Side-chain swaps in a nanobody against the Sellimonas MntA antitoxin

The target is the type VII toxin-antitoxin system MntA family adenylyltransferase antitoxin from Sellimonas, possibly one domain of it: MCYTIDEIREKIEDTAQKYQIQQIILFGSYAKGTATEESDIDFVVHYGENCRGLKCIEFQLGLEDVLGKEVDVVNIKQVPHYLTRDILKEGLILYDVDRTRDEIDRRNHQVLQRYTEVTRAV

The starting binder is a nanobody, numbered sequentially along the chain shown: QVQLVESGGGSVQAGGSLRLSCAASGVTGPILRMGWFRQAPGKQREFVAAIEVGSGETYYADSVKGRFTITRDNAKNTMYLQMDSLKPEDTAVYYCNANILLPGKLAGRYWGQGTQVTVSS

The two are predicted to dock like this:
């Protein structure tokens, strides 16, 4: 059985706070609604000033512990510029220290509506 | 398509040295990080060492600091782990790991098949 987006958000929150993460974006099959039980969970992460080096590895392992499966974590600073726009337009924000829940929900709703409209377009 | 192949494992007496290699092939995008994990029988897999490809920064588990050195050969997409002053508790299967950014998929996390390291007292 695949996690829902809300289940993922709830399970990762304490770990994100522990490592003082700036933002976590859900990407890939879970964000698009095409995940299977075999799918990895893909995250793009804005690490904070206090999560560097070995702590970033510990953060990734911590996410795997709370989710009970392997995850892919990409540091947004390592993404080539030509992919950054797609991540920000297609990803779902699960955690963000600078945004309210309402701001996050409004933005995520727009992304989710796009997936529904593309599916029905032809 | 992406394959990671470890080599260099074997048996050695305590105090000895081994050098592990991990060669990456079938890579069509940037490699972001390469590293080593290990797993002894009956224990959970643990982090050993990693190198960030862009910056060259290296990271080590406390249990291996000062004894192990990770390096990378850019020309060959090959990573090495020099293991000195080996102890019996270093006995494990060592796995190469890489995070690779791929077009059409944001990232992939890849593992080798493992190479056995045995340190006898």
């Amino acid at each position: 059985m695949c996690y829902t987006i809300d289940e993922i958000r709830e399970k990762i929150e304490d770990t994100a706070q522990k490592y003082q993460i700036q933002q976590i974006i859900l990407f890939g099959s879970y964000a698009k609604g095409t995940a299977t039980e075999e799918s990895d969970i893909d995250f793009v992460v804005h690490y904070g000033e206090n999560c560097r080096g070995l702590k970033c590895i510990e953060f990734q392992l911590g996410l795997e512990d709370v989710l009970g499966k392997e995850v892919d974590v990409v540091n947004i600073k390592q993404v080539p510029h030509y992919l950054t726009r797609d991540i920000l337009k297609e990803g779902l924000i699960l955690y963000d220290v600078d945004r309210t829940r309402d701001e996050i929900d409004r933005r995520n709703h727009q992304v989710l509506q796009r997936y529904t409209e593309v599916t029905r377009a032809v | 398509q992406v394959q990671l192949v470890e080599s260099g494992g074997g048996s050695v007496q305590a105090g000895g040295s081994l050098r592990l290699s991990c060669a990456a092939s079938g890579v069509t995008g940037p490699i972001l990080r390469m590293g080593w994990f290990r797993q002894a029988p009956g224990k959970q897999r643990e982090f050993v060492a990693a190198i960030e490809v862009g910056s060259g920064e290296t990271y080590y588990a406390d249990s291996v600091k000062g004894r192990f050195t990770i390096t990378r050969d850019n020309a060959k997409n090959t990573m090495y782990l020099q293991m000195d002053s080996l102890k019996p508790e270093d006995t494990a299967v060592y796995y190469c790991n890489a995070n690779i950014l791929l077009p059409g998929k944001l990232a992939g996390r890849y593992w080798g098949q493992g190479t056995q390291v045995t340190v006898s007292s």

Every structure and every outcome below was computed; "stronger" and "weaker" reflect a predicted interface, not a measured affinity.

The first trial made the swap Gly108His in CDR3, and the modelled interaction got stronger. Glycine has no side chain, and here it had only slight contact with the target's Asp72. His108 formed hydrogen bonds to the target's Asp40 and Asp72. A likely reason is that a polar side chain was now available to interact with these two acidic residues. Gly108His was carried forward into the template, the best design so far.

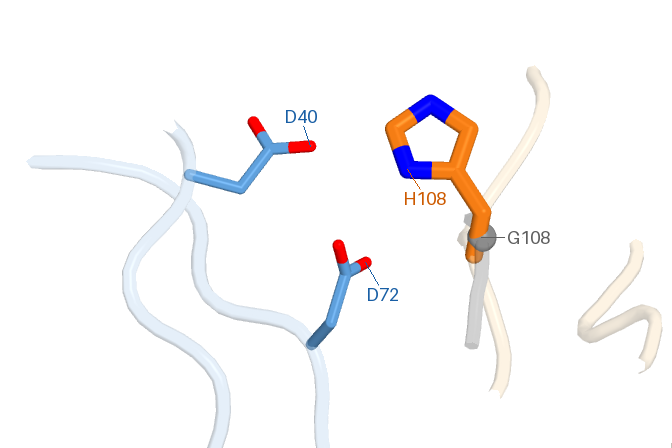
Close-up of Gly108His with the target's Asp40 and Asp72; the old side chain is gray, the new one orange and the target's residues blue. Each close-up shows one of several predicted models, with close polar atoms joined by dashes; the discussion ignores those that don't recur across predictions.

The next trial stayed in CDR3 with the swap Asn99Gln. The result was expected to be a stronger binder than the template. Asn99 had made only loose contact with the target's Val73, whereas the side chain of Gln99 formed a hydrogen bond to the backbone of that same residue. Both side chains end in the same amide group, but glutamine is one carbon longer, and that extra reach probably helped. Asn99Gln joined Gly108His in the template.

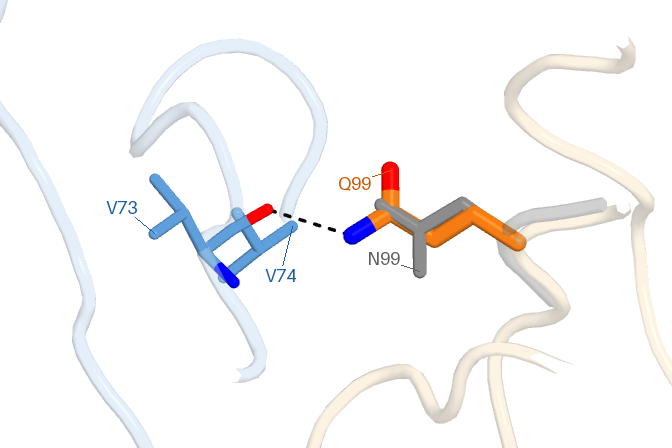
Close-up of Asn99Gln with the target's Val73 and Val74.

The third trial moved to CDR2 with the swap Glu52Arg, which reversed the charge of the side chain. The modelled interaction got much weaker. Glu52 had made a hydrogen bond to Gln78, in a helix of the target. Arg52 lost it and was left with faint contacts to Asn75 and Gln78. The lost bond may account for part of the drop, but arginine can also hydrogen-bond to glutamine, so side-chain chemistry alone does not explain the size of the change. The template kept Glu52.

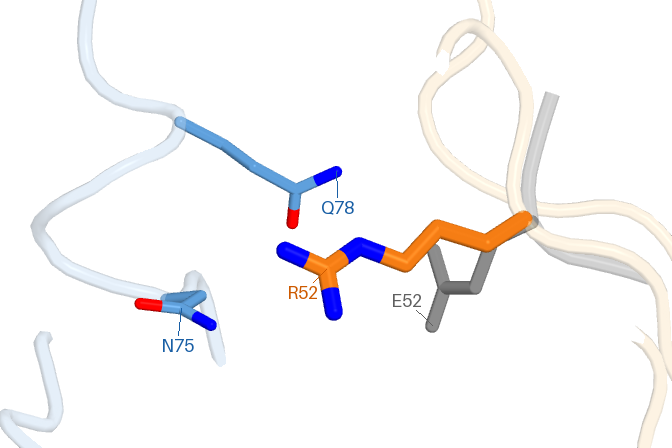
Close-up of Glu52Arg with the target's Asn75 and Gln78.

Two swaps were then made together: Arg33Asn in CDR1 and Leu106Met in CDR3. The pair was expected to be a weaker binder than the template. Arg33 had packed against the target's Ile57 and hydrogen-bonded to Gln60; Asn33 kept only a light touch on Gln78. Met106 still sat among the nonpolar residues Leu106 had contacted, Phe27, Val44 and Ile87, and also met Val74 and Val79. The backbone of the binder's Leu32 gained a hydrogen bond to Gln78. With contacts both lost and gained, the trial cannot say which swap did the harm, or why. Neither was kept.

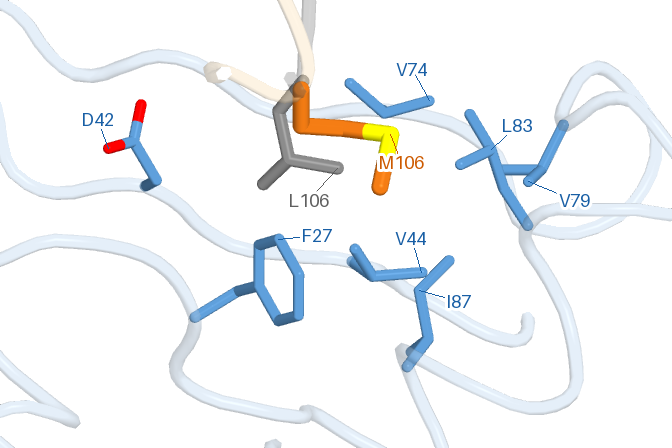
Close-up of Leu106Met with the target's Phe27, Asp42, Val44, Val74, Val79, Leu83 and Ile87.

Another CDR3 pair followed, Ala107Leu with Arg109Gln, and the modelled interaction got weaker. Ala107 had only brushed Asp42, Asp72 and Val74 of the target; Leu107 packed on Val74. Arg109 had done more, with a salt bridge to Glu64, a side-chain hydrogen bond to the backbone of Val71, a hydrogen bond from its own backbone to Asp72, and packing on Gln60. Gln109 kept the bond to Val71 and a hydrogen bond to Glu64, but being uncharged it could not form a salt bridge. Gln99 also switched its hydrogen bond from Val73 to Gln60. Since the two swaps came together, the contacts do not settle which of these changes mattered. The template was unchanged.

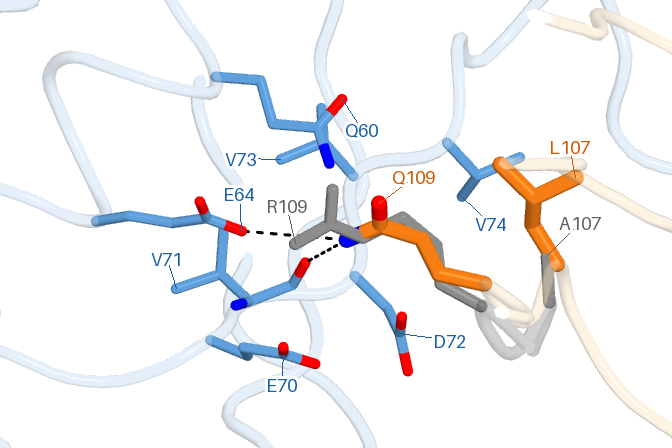
Close-up of Arg109Gln and Ala107Leu with the target's Gln60, Glu64, Glu70, Val71, Asp72, Val73 and Val74.

The sixth trial combined Tyr59Val in CDR2 with Ala107Ser in CDR3. This version was expected to be a stronger binder. Val59 packed on the same target residues as Tyr59 had, Gly53 and Leu54, and Ser107 touched the same three residues as lightly as Ala107. Elsewhere, Arg109 gained a salt bridge to Glu70, while His108 lost its hydrogen bond to Asp72. The contacts at the two swapped positions hardly moved, so they do not explain the gain, and it cannot be assigned to either swap. Both entered the template.

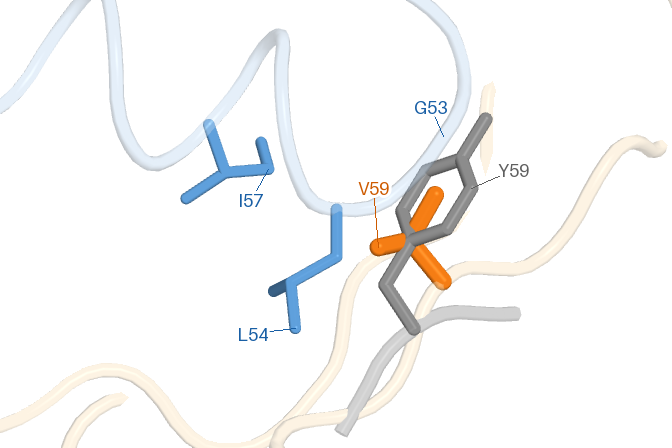
Close-up of Tyr59Val with the target's Gly53, Leu54 and Ile57.

Arg109Thr, a single swap in CDR3, came next, and the modelled interaction stayed about as strong as the template's. That is surprising on contacts alone: the salt bridges to Glu64 and Glu70 vanished, as did the side-chain bond to the backbone of Val71, and the binder's Trp111 lost its hydrogen bond to Glu70. Thr109 kept the backbone hydrogen bond to Asp72 and added one from its side chain to the same residue, which may have offset some of the loss. The template kept Arg109.

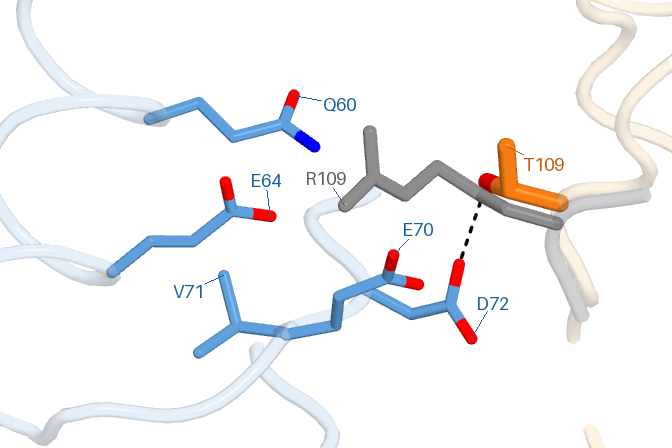
Close-up of Arg109Thr with the target's Gln60, Glu64, Glu70, Val71 and Asp72.

In CDR2, the swap Ser55Thr left the predicted binding essentially level with the template. Neither Ser55 nor Thr55 made steady contact with the target. The two side chains differ by one methyl group, so a small change away from the interface would be expected to matter little. Ser55 stayed.

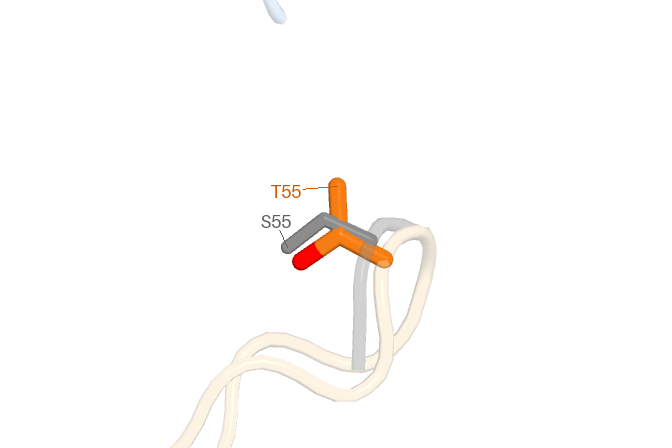
Close-up of Ser55Thr, with no target residue close enough to be drawn.

Glu52Arg was then tried again, this time on a template that also held Val59 and Ser107. It was again expected to be a weaker binder, though the drop was not as large as before. Once more the hydrogen bond from Glu52 to the target's Gln78 gave way to a slight contact. Losing that bond is the likeliest reason the contacts offer. Glu52 was retained.

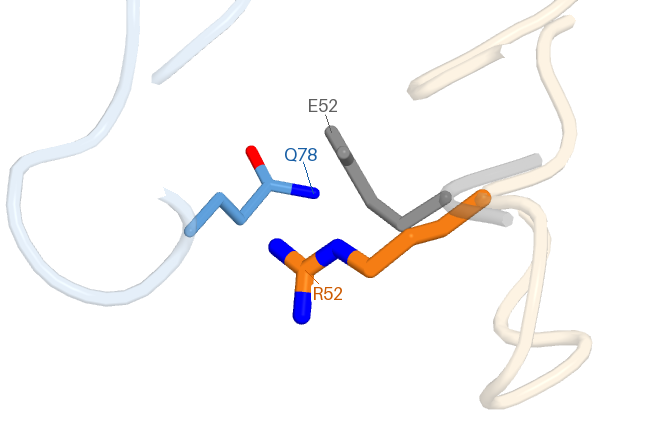
Close-up of Glu52Arg with the target's Gln78.

Trial ten made the swap Leu101Tyr in CDR3, and the modelled interaction got weaker. Leu101 had packed on the target's Pro80. Tyr101 packed on Leu83 instead and hydrogen-bonded to Tyr82, while Arg109 lost its salt bridge to Glu70. The larger, more polar tyrosine may have suited this nonpolar spot less well, and the new hydrogen bond did not make up for it. The template kept Leu101.

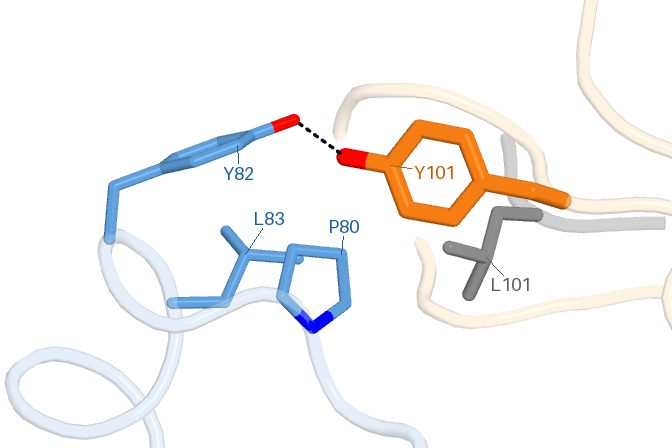
Close-up of Leu101Tyr with the target's Pro80, Tyr82 and Leu83.

The next pair, Gln99Lys and His108Gly, altered both of the CDR3 positions changed at the outset. The result was expected to be a far weaker binder. Lys99 kept the side-chain hydrogen bond to the backbone of Val73 and added a salt bridge to Asp72. Gly108, with no side chain, lost the hydrogen bond to Asp40. Arg109's backbone bond to Asp72 and Trp111's bond to Glu70 disappeared too. The loss of histidine's polar contact fits the result, but lysine was not tested separately. Gln99 and His108 both stayed.

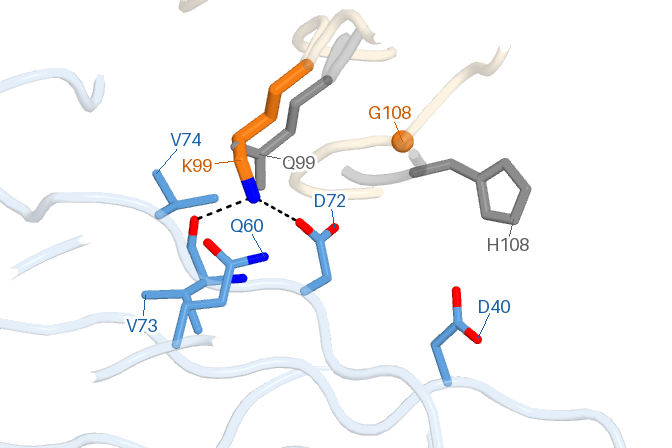
Close-up of Gln99Lys and His108Gly with the target's Asp40, Gln60, Asp72, Val73 and Val74.

Arg33Asn returned in trial twelve, now paired with Ser55Thr, and the modelled interaction got stronger. Arg33 had packed on Ile57 and hydrogen-bonded to Gln60; Asn33 formed a hydrogen bond to Gln78 instead, and Glu52 now packed on Gln78 as well. Thr55 still had no steady contact. Since Ser55Thr alone had changed almost nothing on this same template, Arg33Asn probably brought most of the gain, perhaps through its small polar side chain's bond to Gln78, though a joint effect is possible. Both swaps were carried forward.

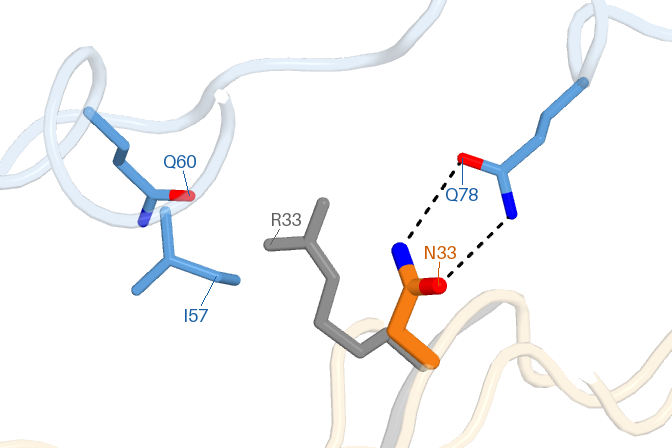
Close-up of Arg33Asn with the target's Ile57, Gln60 and Gln78.

Leu106Tyr, in CDR3, was tried on that template and was expected to be a weaker binder. Leu106 had packed on Phe27 and Val74 of the target; Tyr106 kept Phe27 but lost Val74, and Arg109's backbone lost its hydrogen bond to Asp72. Tyrosine's bulk and polar hydroxyl may fit poorly among these nonpolar residues. Leu106 remained.

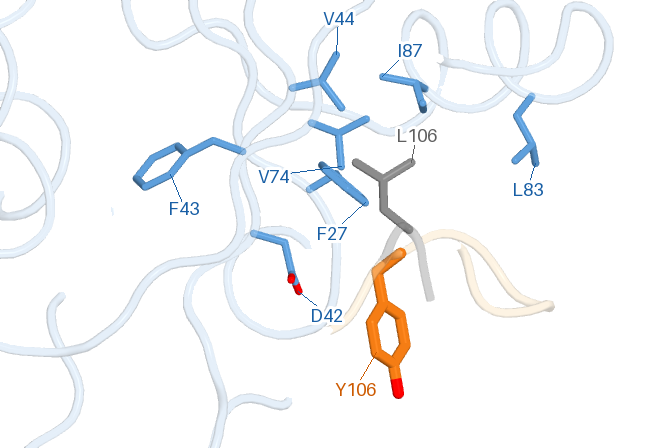
Close-up of Leu106Tyr with the target's Phe27, Asp42, Phe43, Val44, Val74, Leu83 and Ile87.

Trial fourteen joined Leu106His to Ser107Leu, and the modelled interaction got weaker. His106 had no steady contact with the target, while Leu107 packed on Asp72 and Val74. The binder's Lys105 packed on Leu83 and formed a salt bridge to Asp86. These gains evidently did not compensate. Replacing a nonpolar side chain with a polar one is a likely cause, but the two swaps were not separated. Neither was kept.

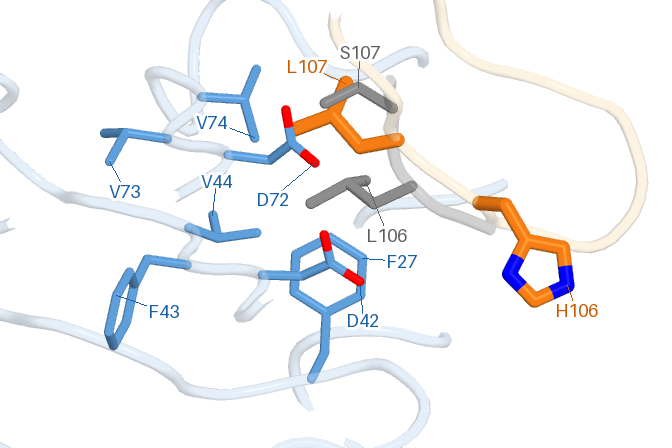
Close-up of Ser107Leu and Leu106His with the target's Phe27, Asp42, Phe43, Val44, Asp72, Val73 and Val74.

The fifteenth trial paired Leu101Tyr with Leu106Trp, and this version too was expected to be a weaker binder than the template. Tyr101 packed on Pro80 and Leu83, just as Leu101 had. Trp106 touched more of the target than Leu106 did, adding Asp42, Val44, Val79, Leu83 and Ile87 to Phe27 and Val74. The contacts therefore do not explain the loss; the bulk of two large aromatic side chains is one possibility. The template stood.

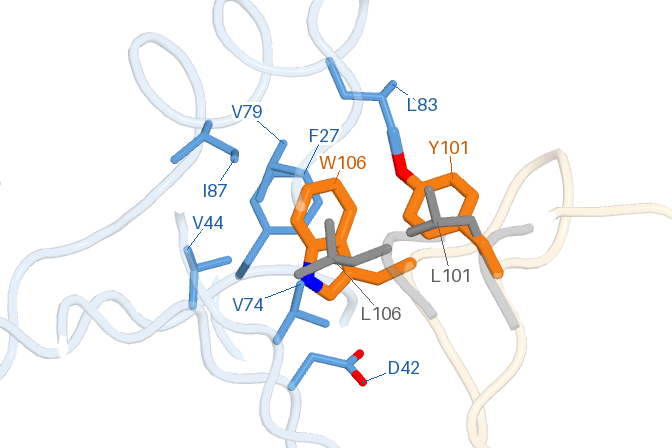
Close-up of Leu106Trp and Leu101Tyr with the target's Phe27, Asp42, Val44, Val74, Val79, Leu83 and Ile87.

The best design was therefore the template from trial twelve, carrying Arg33Asn, Ser55Thr, Tyr59Val, Asn99Gln, Ala107Ser and Gly108His, and predicted to bind far more strongly than the start: QVQLVESGGGSVQAGGSLRLSCAASGVTGPILNMGWFRQAPGKQREFVAAIEVGTGETVYADSVKGRFTITRDNAKNTMYLQMDSLKPEDTAVYYCNAQILLPGKLSHRYWGQGTQVTVSS

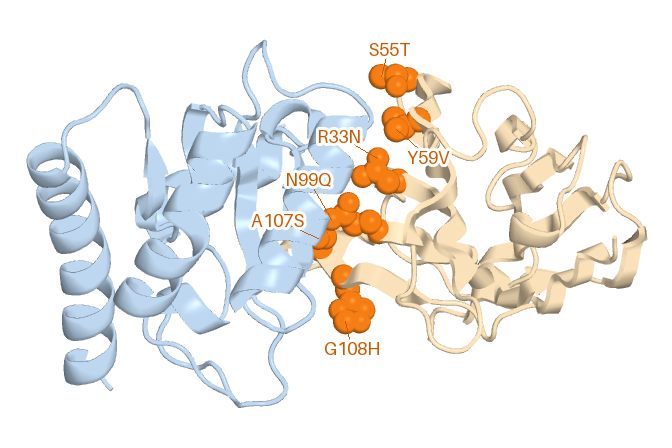
The whole final complex, with the target pale blue, the binder pale orange and the side chains that differ from the start shown as orange spheres.

What this target wants, as far as the predictions show, is a nonpolar core with polar contacts around it. In CDR3, they favor leucine at 101 and 106, facing Pro80 and Leu83, and Phe27 and Val74. Tyrosine was worse at either position, and methionine, histidine and tryptophan at 106 appeared only in weaker pairs. Around that core, they favor glutamine at 99, reaching the backbone of Val73, and histidine at 108, near Asp40 and Asp72. In CDR1 and CDR2, they favor glutamate at 52 over arginine and, with less certainty, asparagine at 33, both beside Gln78. Valine at 59 and serine at 107 came in together, so their separate worth is unknown; leucine at 107 was seen only in weaker pairs. Arginine at 109 pairs with Glu64 and Glu70, yet threonine did about as well, so those salt bridges look replaceable. Position 55 seems free to vary between serine and threonine. Phe37, Phe47 and Trp111 of the framework also touch the target, but were never varied. The broader caution is that extra contacts, even a new salt bridge, did not reliably bring a stronger prediction.